Researcher: The target is a DUF4180 domain-containing protein from Bacteroidota.

Target sequence: MQIKAHKVQNKEIAEIVSDEIILKTKDDALDLMGSLYYQGFEKIILHEKDISPSFFDLKSGFAGEVLQKFSNYRMQLAIVGDFEKYTSKALRDFIYECNKGKLVNFVSSVSFAID

Starting minibinder: MERFLKILLSVADEDGDEEMAEVIKKAIELLKEAEEREESAEKVRRKLSDFVRENAEKISGEDGSLFYLFLFLFNLGFERERQ

In silico complex, binder last:
Amino acid sequence: MQIKAHKVQNKEIAEIVSDEIILKTKDDALDLMGSLYYQGFEKIILHEKDISPSFFDLKSGFAGEVLQKFSNYRMQLAIVGDFEKYTSKALRDFIYECNKGKLVNFVSSVSFAID
Amino acid sequence: MERFLKILLSVADEDGDEEMAEVIKKAIELLKEAEEREESAEKVRRKLSDFVRENAEKISGEDGSLFYLFLFLFNLGFERERQ
Repeated sequence: MQIKAHKVQNKEIAEIVSDEIILKTKDDALDLMGSLYYQGFEKIILHEKDISPSFFDLKSGFAGEVLQKFSNYRMQLAIVGDFEKYTSKALRDFIYECNKGKLVNFVSSVSFAID
Repeated sequence: MERFLKILLSVADEDGDEEMAEVIKKAIELLKEAEEREESAEKVRRKLSDFVRENAEKISGEDGSLFYLFLFLFNLGFERERQ
């Protein structure tokens, strides 16, 4: 796991670069956020491929567990990936509503995730 | 708020959880009645919070896995209506 730092208008953003799934449990999310928060990052960028697929199955409860932790820490999250492939109405509506805000965003590229 | 409750209803329907779906439908009815009475956002939040607390086990899903998704959406919905 490598951390690629981005600094945009005094905002410190951490992009997680990995060849393995790094977010498998809520404890993984807490550990990641805690470490990056201590280092001064206020936004985390994760790539869809590095997140357990259960995150995108809302009935698993995993997304709720993870995102509630981000909300509690006031840590912003951007997930970069291809979300057009998902057919669940619940998931599509969830992504749409999240994208109206800044706490969690689902975007197609790192450049969109930065700002 | 109604939009976020409808997301949860979709999850319950996709999962086949009829008990959760029924409770969410009652929450939507409670929200609509409060709107008809022109109740304040604060009063609506309290009524929904009390309803959620009273029905927490049913809203959480069969194994409780959905509790935090509900909590996240619930808080997100009220933050969006804070104007």

Modeller: The structures and binding effects are all predicted from modelled interfaces, not measured.

Researcher: So if I introduce I to L at position 28 and R to Y at position 45 of the binder, does binding go down?

Modeller: No, predicted binding holds about steady. These positions sit in helices 2 and 3, and neither keeps contact with the target before or after replacement. The starting design remains the baseline.

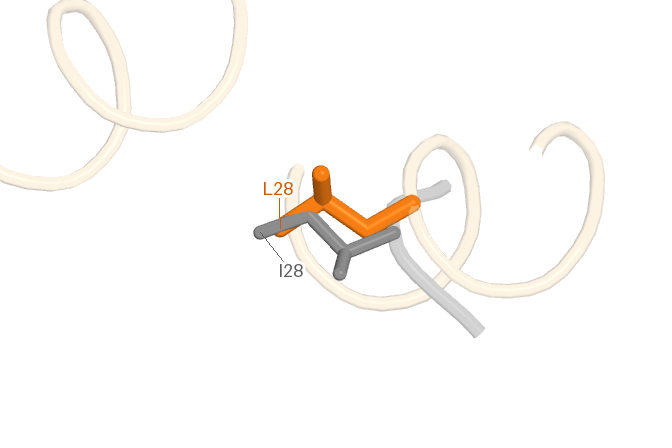
I to L at position 28, with the old side chain gray and the new orange; target residues, blue in close-ups, are too distant to appear. Here and below, any dashes link polar atoms that lie close in one sampled model; the text follows the consensus of the predictions, so the two can differ.

Researcher: Tell me whether M to N at position 20 with Y to P at position 68 affects binding.

Modeller: It doesn't appear to in the predictions, so the baseline stays. Binder Y68, in helix 4, rests against target G64, E65 and Q68. Proline keeps the first two, suggesting that the ring's contact with Q68 is dispensable. Position 20, in helix 2, stays off the interface.

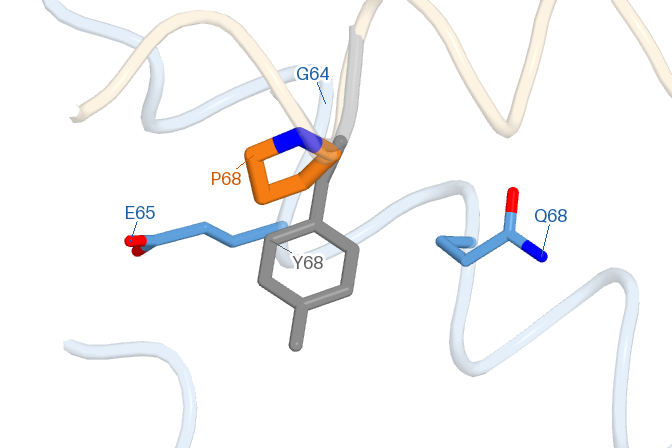
Y to P at position 68, beside target G64, E65 and Q68.

Researcher: Explain whether the binder gains or loses affinity with F to M at position 4, L to Q at position 71 and R to I at position 80.

Modeller: It gains predicted affinity, and all three enter the baseline. In helix 4, I80 lies against target K100, where arginine had no lasting contact, and binder L76 picks up target E97 and C98. Removing a positive charge near lysine may help, though no replacement is isolated. Binder M4, in helix 1, keeps the contact with E97, while Q71 only grazes target Q68, which leucine sat against.

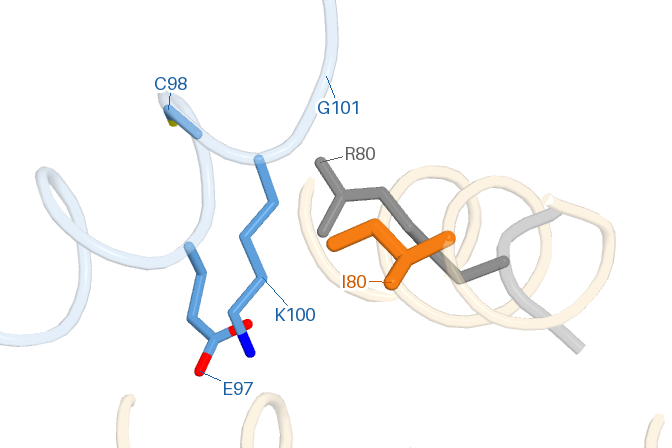
R to I at position 80, with target E97, C98, K100 and G101.

Researcher: Is E to D at position 14 with I to M at position 80 something I'd regret ordering, binding-wise?

Modeller: Probably; predicted binding gets worse, so neither is kept. Binder E14, in helix 1, hydrogen-bonds to target S88 and the backbone of A90. Aspartate, one carbon shorter, seems unable to span that gap. Binder M80 meets target E97 as well as K100, but binder L69 loses target F94. Either replacement could contribute.

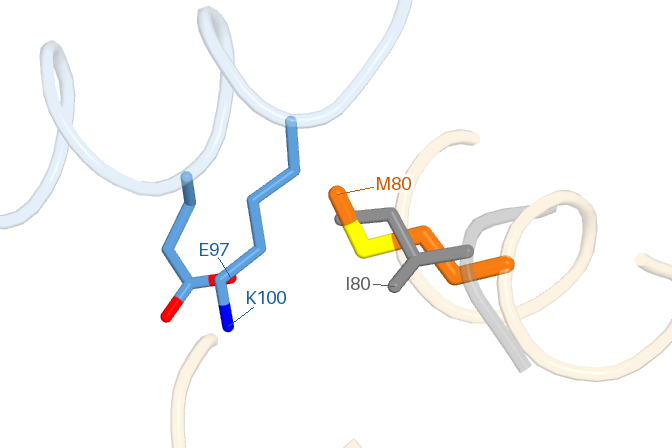
I to M at position 80, near target E97 and K100.

Researcher: Does combining I to L at position 28, S to N at position 49 and L to A at position 73 improve complementarity?

Modeller: No, modelled binding worsens sharply, and the baseline stands. Binder L73, in helix 4, presses against target F94, and alanine loses that hydrophobic contact. This is the likeliest cause, since positions 28 and 49 lie off the interface. Binder L76 also loses target E97, and I80 loses target K100. Binder M4 now reaches F94 and binder N75 hydrogen-bonds to target Q68, apparently without compensating.

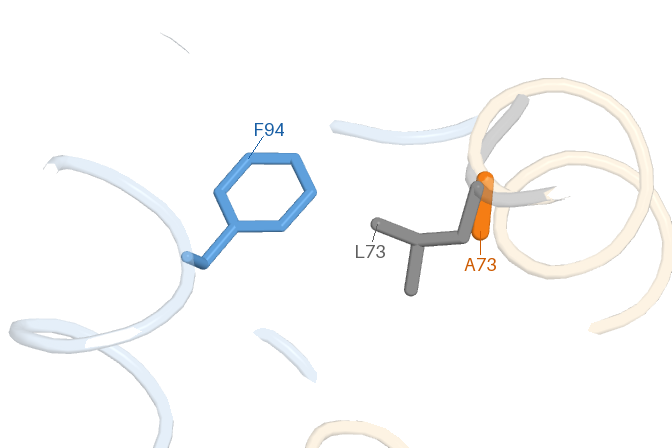
L to A at position 73, opposite target F94.

Researcher: So if I introduce I to V at position 7 and I to A at position 24, does binding go down?

Modeller: Yes, predicted binding drops steeply, and both are discarded. Binder I7, in helix 1, fits against target D93, F94 and E97. The smaller valine misses E97, as does binder L76 in this variant. Position 24, in helix 2, has no stable target contact, but alanine there might loosen the binder's own packing, so valine cannot take all the blame.

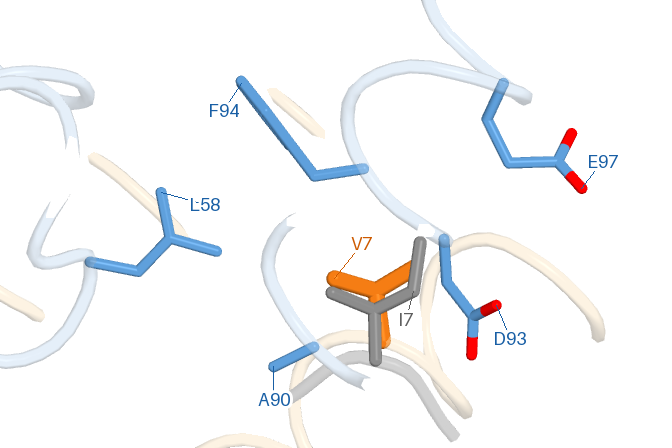
I to V at position 7, with target D93, F94 and E97 among its neighbours.

Researcher: Tell me whether I to R at position 7 with I to A at position 80 affects binding.

Modeller: It seems to: predicted binding weakens greatly, so the baseline is unchanged. The variant cannot be placed reliably on the target, leaving its contacts unknown. Plausibly, charged arginine suits the surface around target F94 poorly, while alanine offers too little side chain to reach target K100.

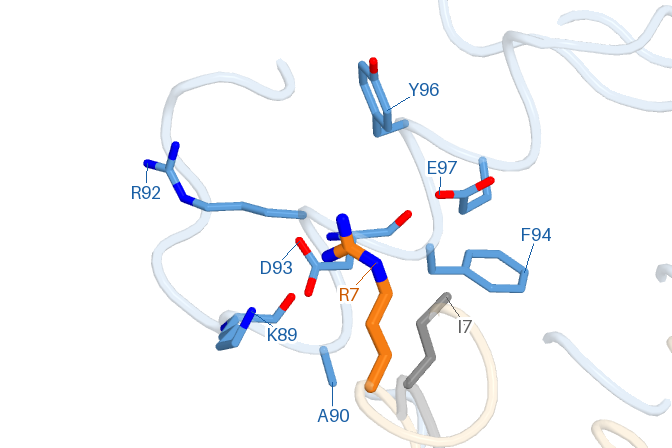
I to R at position 7, overlaid on the earlier design's pose near target D93, F94 and E97.

Researcher: Explain whether R to A at position 3 with I to N at position 7 gains or loses affinity against the baseline.

Modeller: It loses a great deal of predicted affinity and is set aside. No trustworthy bound arrangement emerges, so only the old contacts offer clues. Binder R3 forms a salt bridge with target E97, although it also sits near the positive K100. Alanine cannot make that bridge, and asparagine puts a polar amide where isoleucine covered target F94.

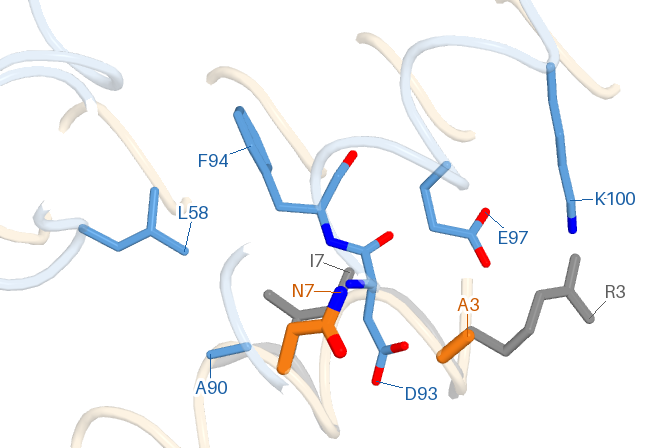
I to N at position 7 and R to A at position 3, with target D93, F94, E97 and K100.

Researcher: Would I regret ordering L to M at position 8 with D to A at position 15?

Modeller: No, the pair improves predicted binding and joins the baseline. Both sit in helix 1. Position 8 stays off the target, while A15 rests against target K59 as aspartate did, so an acid seems unnecessary there. Alanine favours helices, which may help. The contacts don't explain the gain; binder F72 even loses one with target S71.

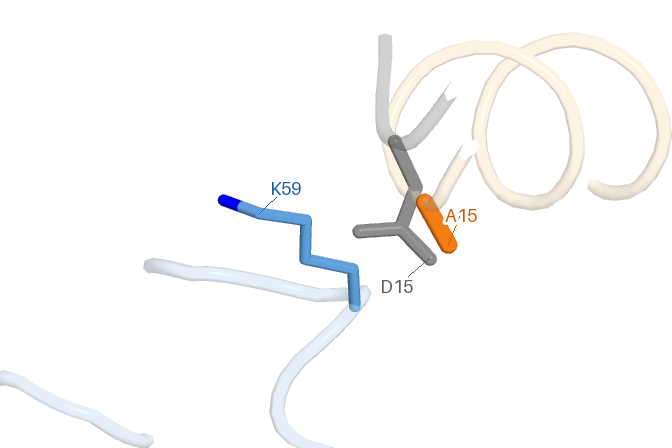
D to A at position 15, beside target K59.

Researcher: Do E to N at position 14, A to T at position 15 and L to F at position 76 improve complementarity?

Modeller: No, computed binding worsens, and none is retained. Binder E14 hydrogen-bonds to target S88, despite lying near the negative D57; asparagine loses that bond. T15 only brushes target K59, and F76 keeps target C98 but gives up E97. Binder Y68 and L69 lose packing too, and F72 loses its backbone hydrogen bond with target Q68. The fit seems disturbed along both helices.

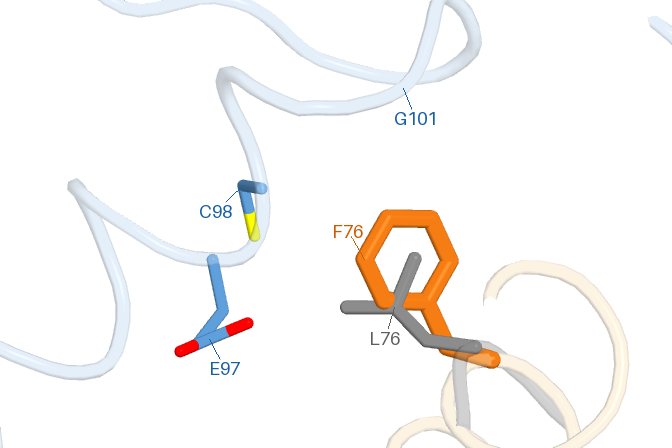
L to F at position 76, with target E97, C98 and G101.

Researcher: So if I introduce V to E at position 11 and Y to R at position 68, does binding go down?

Modeller: Yes, it is predicted to drop heavily, so the baseline holds. Binder V11, in helix 1, nestles against target L58 and K59, and a carboxylate may be costly beside that leucine. Position 68 tolerates proline, but a long, charged arginine could behave differently. The variant's placement is too uncertain to assign new contacts.

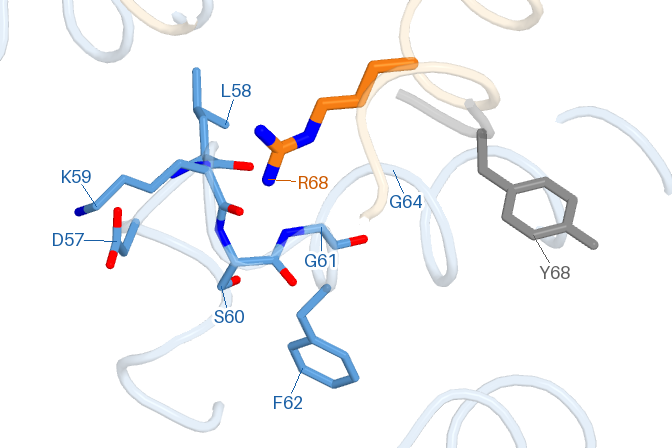
Y to R at position 68, overlaid on the earlier design's pose near target K59, G61 and G64.

Researcher: Tell me whether E to W at position 14 with A to Q at position 15 affects binding.

Modeller: It seems to: modelled binding is far weaker, and neither is carried forward. Both new side chains lean on target K59, and Q15 hydrogen-bonds to its backbone. But the bond to target S88 disappears, binder S10 leaves target A90, and binder L69 leaves target F94. Extra contact with K59 looks like a poor trade for these.

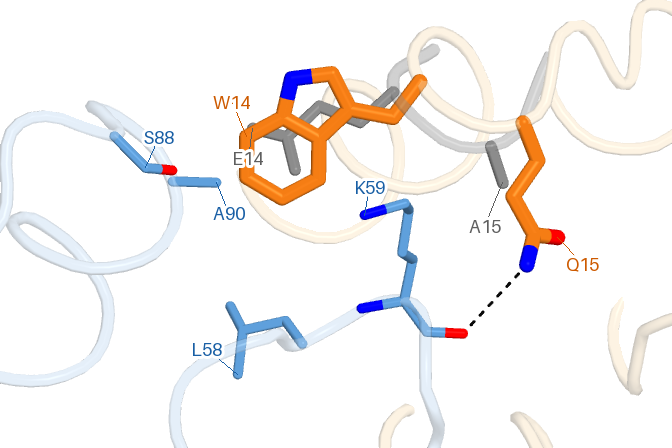
E to W at position 14 and A to Q at position 15, with target L58, K59, S88 and A90.

Researcher: Explain whether L to V at position 5 with S to G at position 60 gains or loses affinity.

Modeller: It gains predicted affinity and becomes the baseline. These binder positions, in helices 1 and 3, make no persistent target contact in either form, so the contacts offer no explanation. An effect on how the helices settle together is possible.

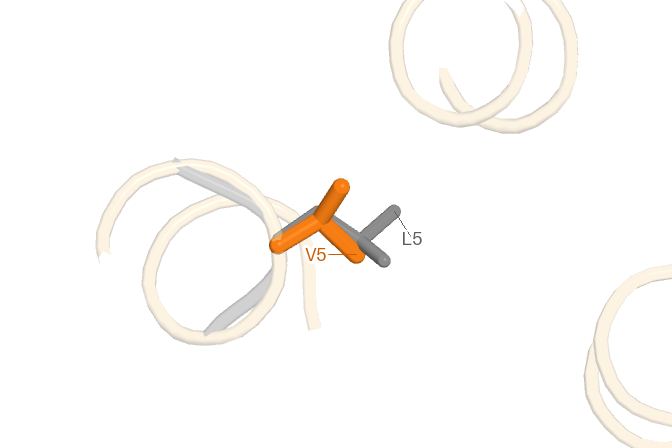
L to V at position 5, with no target residue near enough to draw.

Researcher: Is K to R at position 26 with F to V at position 67 something I'd regret ordering?

Modeller: No, predicted binding improves, and the baseline takes both. Neither position, in helices 2 and 4, engages the target before or after. Binder E14 adds a hydrogen bond to the backbone of target K89, which may reflect a small shift in seating, though this trial cannot say which replacement matters.

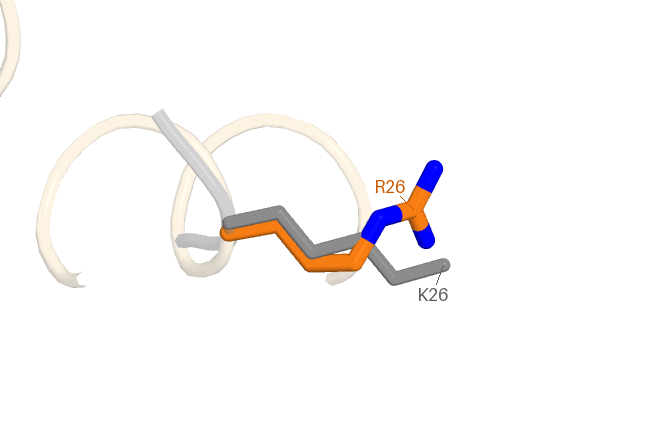
K to R at position 26, with no target residue within drawing range.

Researcher: Does E to N at position 79 with I to H at position 80 improve complementarity?

Modeller: No, predicted binding worsens, and both are dropped. Binder H80 stays against target K100 and adds a hydrogen bond to the backbone of E97. However, N79 loses glutamate's faint contact with target K102, and binder F72 loses target C98. A new hydrogen bond need not repay the cost of taking polar groups out of water.

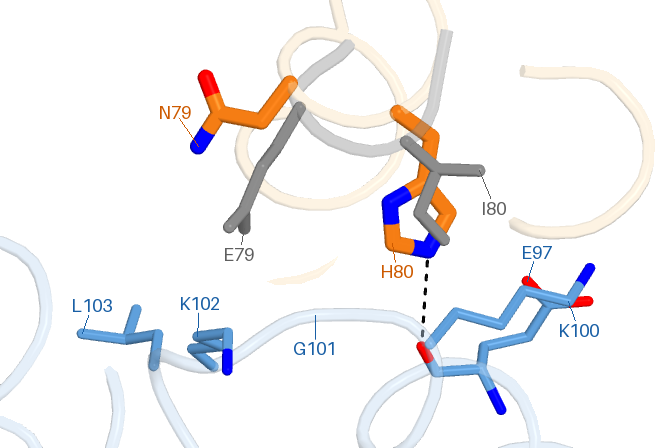
I to H at position 80 and E to N at position 79, near target E97, K100 and K102.

Researcher: So if I introduce D to N at position 63 and L to S at position 69, does binding go down?

Modeller: No, predicted binding goes up, making this the baseline. Binder L69 lay against target G64 and F94, whereas serine only skims G61 and G64. Binder N63, in a loop, now lightly meets target S60. Binder S65 gains a hydrogen bond to target E65, while binder Y68 loses target Q68. Less bulk and less negative charge may let this end of helix 4 settle differently, but the effects aren't separated.

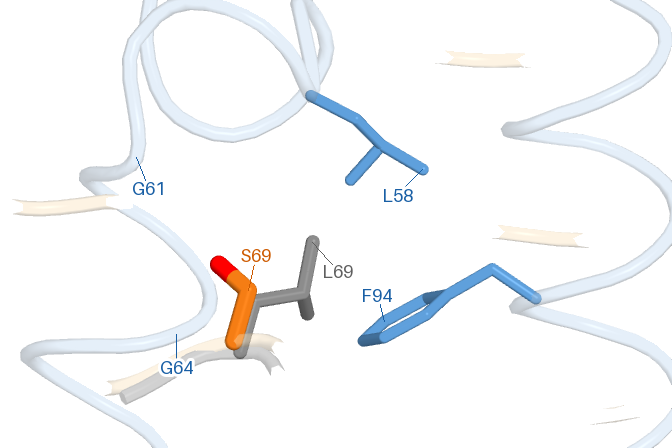
L to S at position 69, with target L58, G61, G64 and F94.

Researcher: Which design is best overall?

Modeller: That baseline, which has a confidently modelled interface and is predicted to bind far better than the start.

Final sequence: MERMVKIMLSVADEAGDEEMAEVIKRAIELLKEAEEREESAEKVRRKLSDFVRENAEKIGGENGSLVYSFQFLFNLGFEIERQ

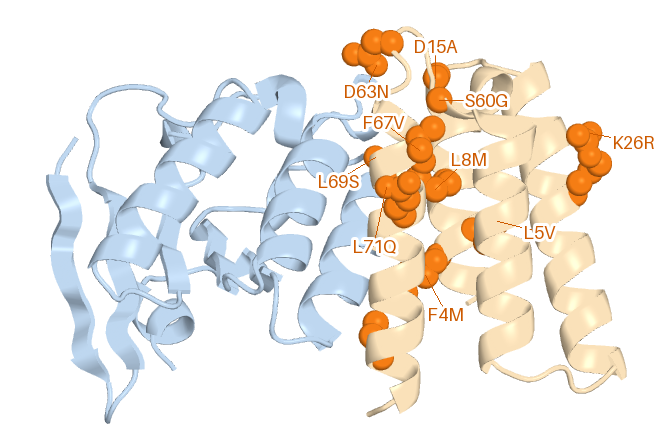
The final complex, with the target pale blue, the binder pale orange and side chains that differ from the start as orange spheres.

Researcher: What does this target want from a binder?

Modeller: The predictions favour hydrophobic side chains on helices 1 and 4. Binder I7, F72 and L73 gather around target F94, V11 covers target L58 and K59, L76 meets target E97 and C98, and I80 meets target K100. Polar contacts flank them: binder R3 pairs with target E97, E14 bonds to target S88 and the backbone of K89 and A90, and binder S65 bonds to target E65. Small residues suffice at binder positions 15 and 69.

They disfavour variants that shrink positions 7 or 73, put polar or charged groups at 7 or 11, or replace E14 or I80, although each of those replacements comes with others. They also reward some changes away from the interface, so direct contacts are only part of the guide.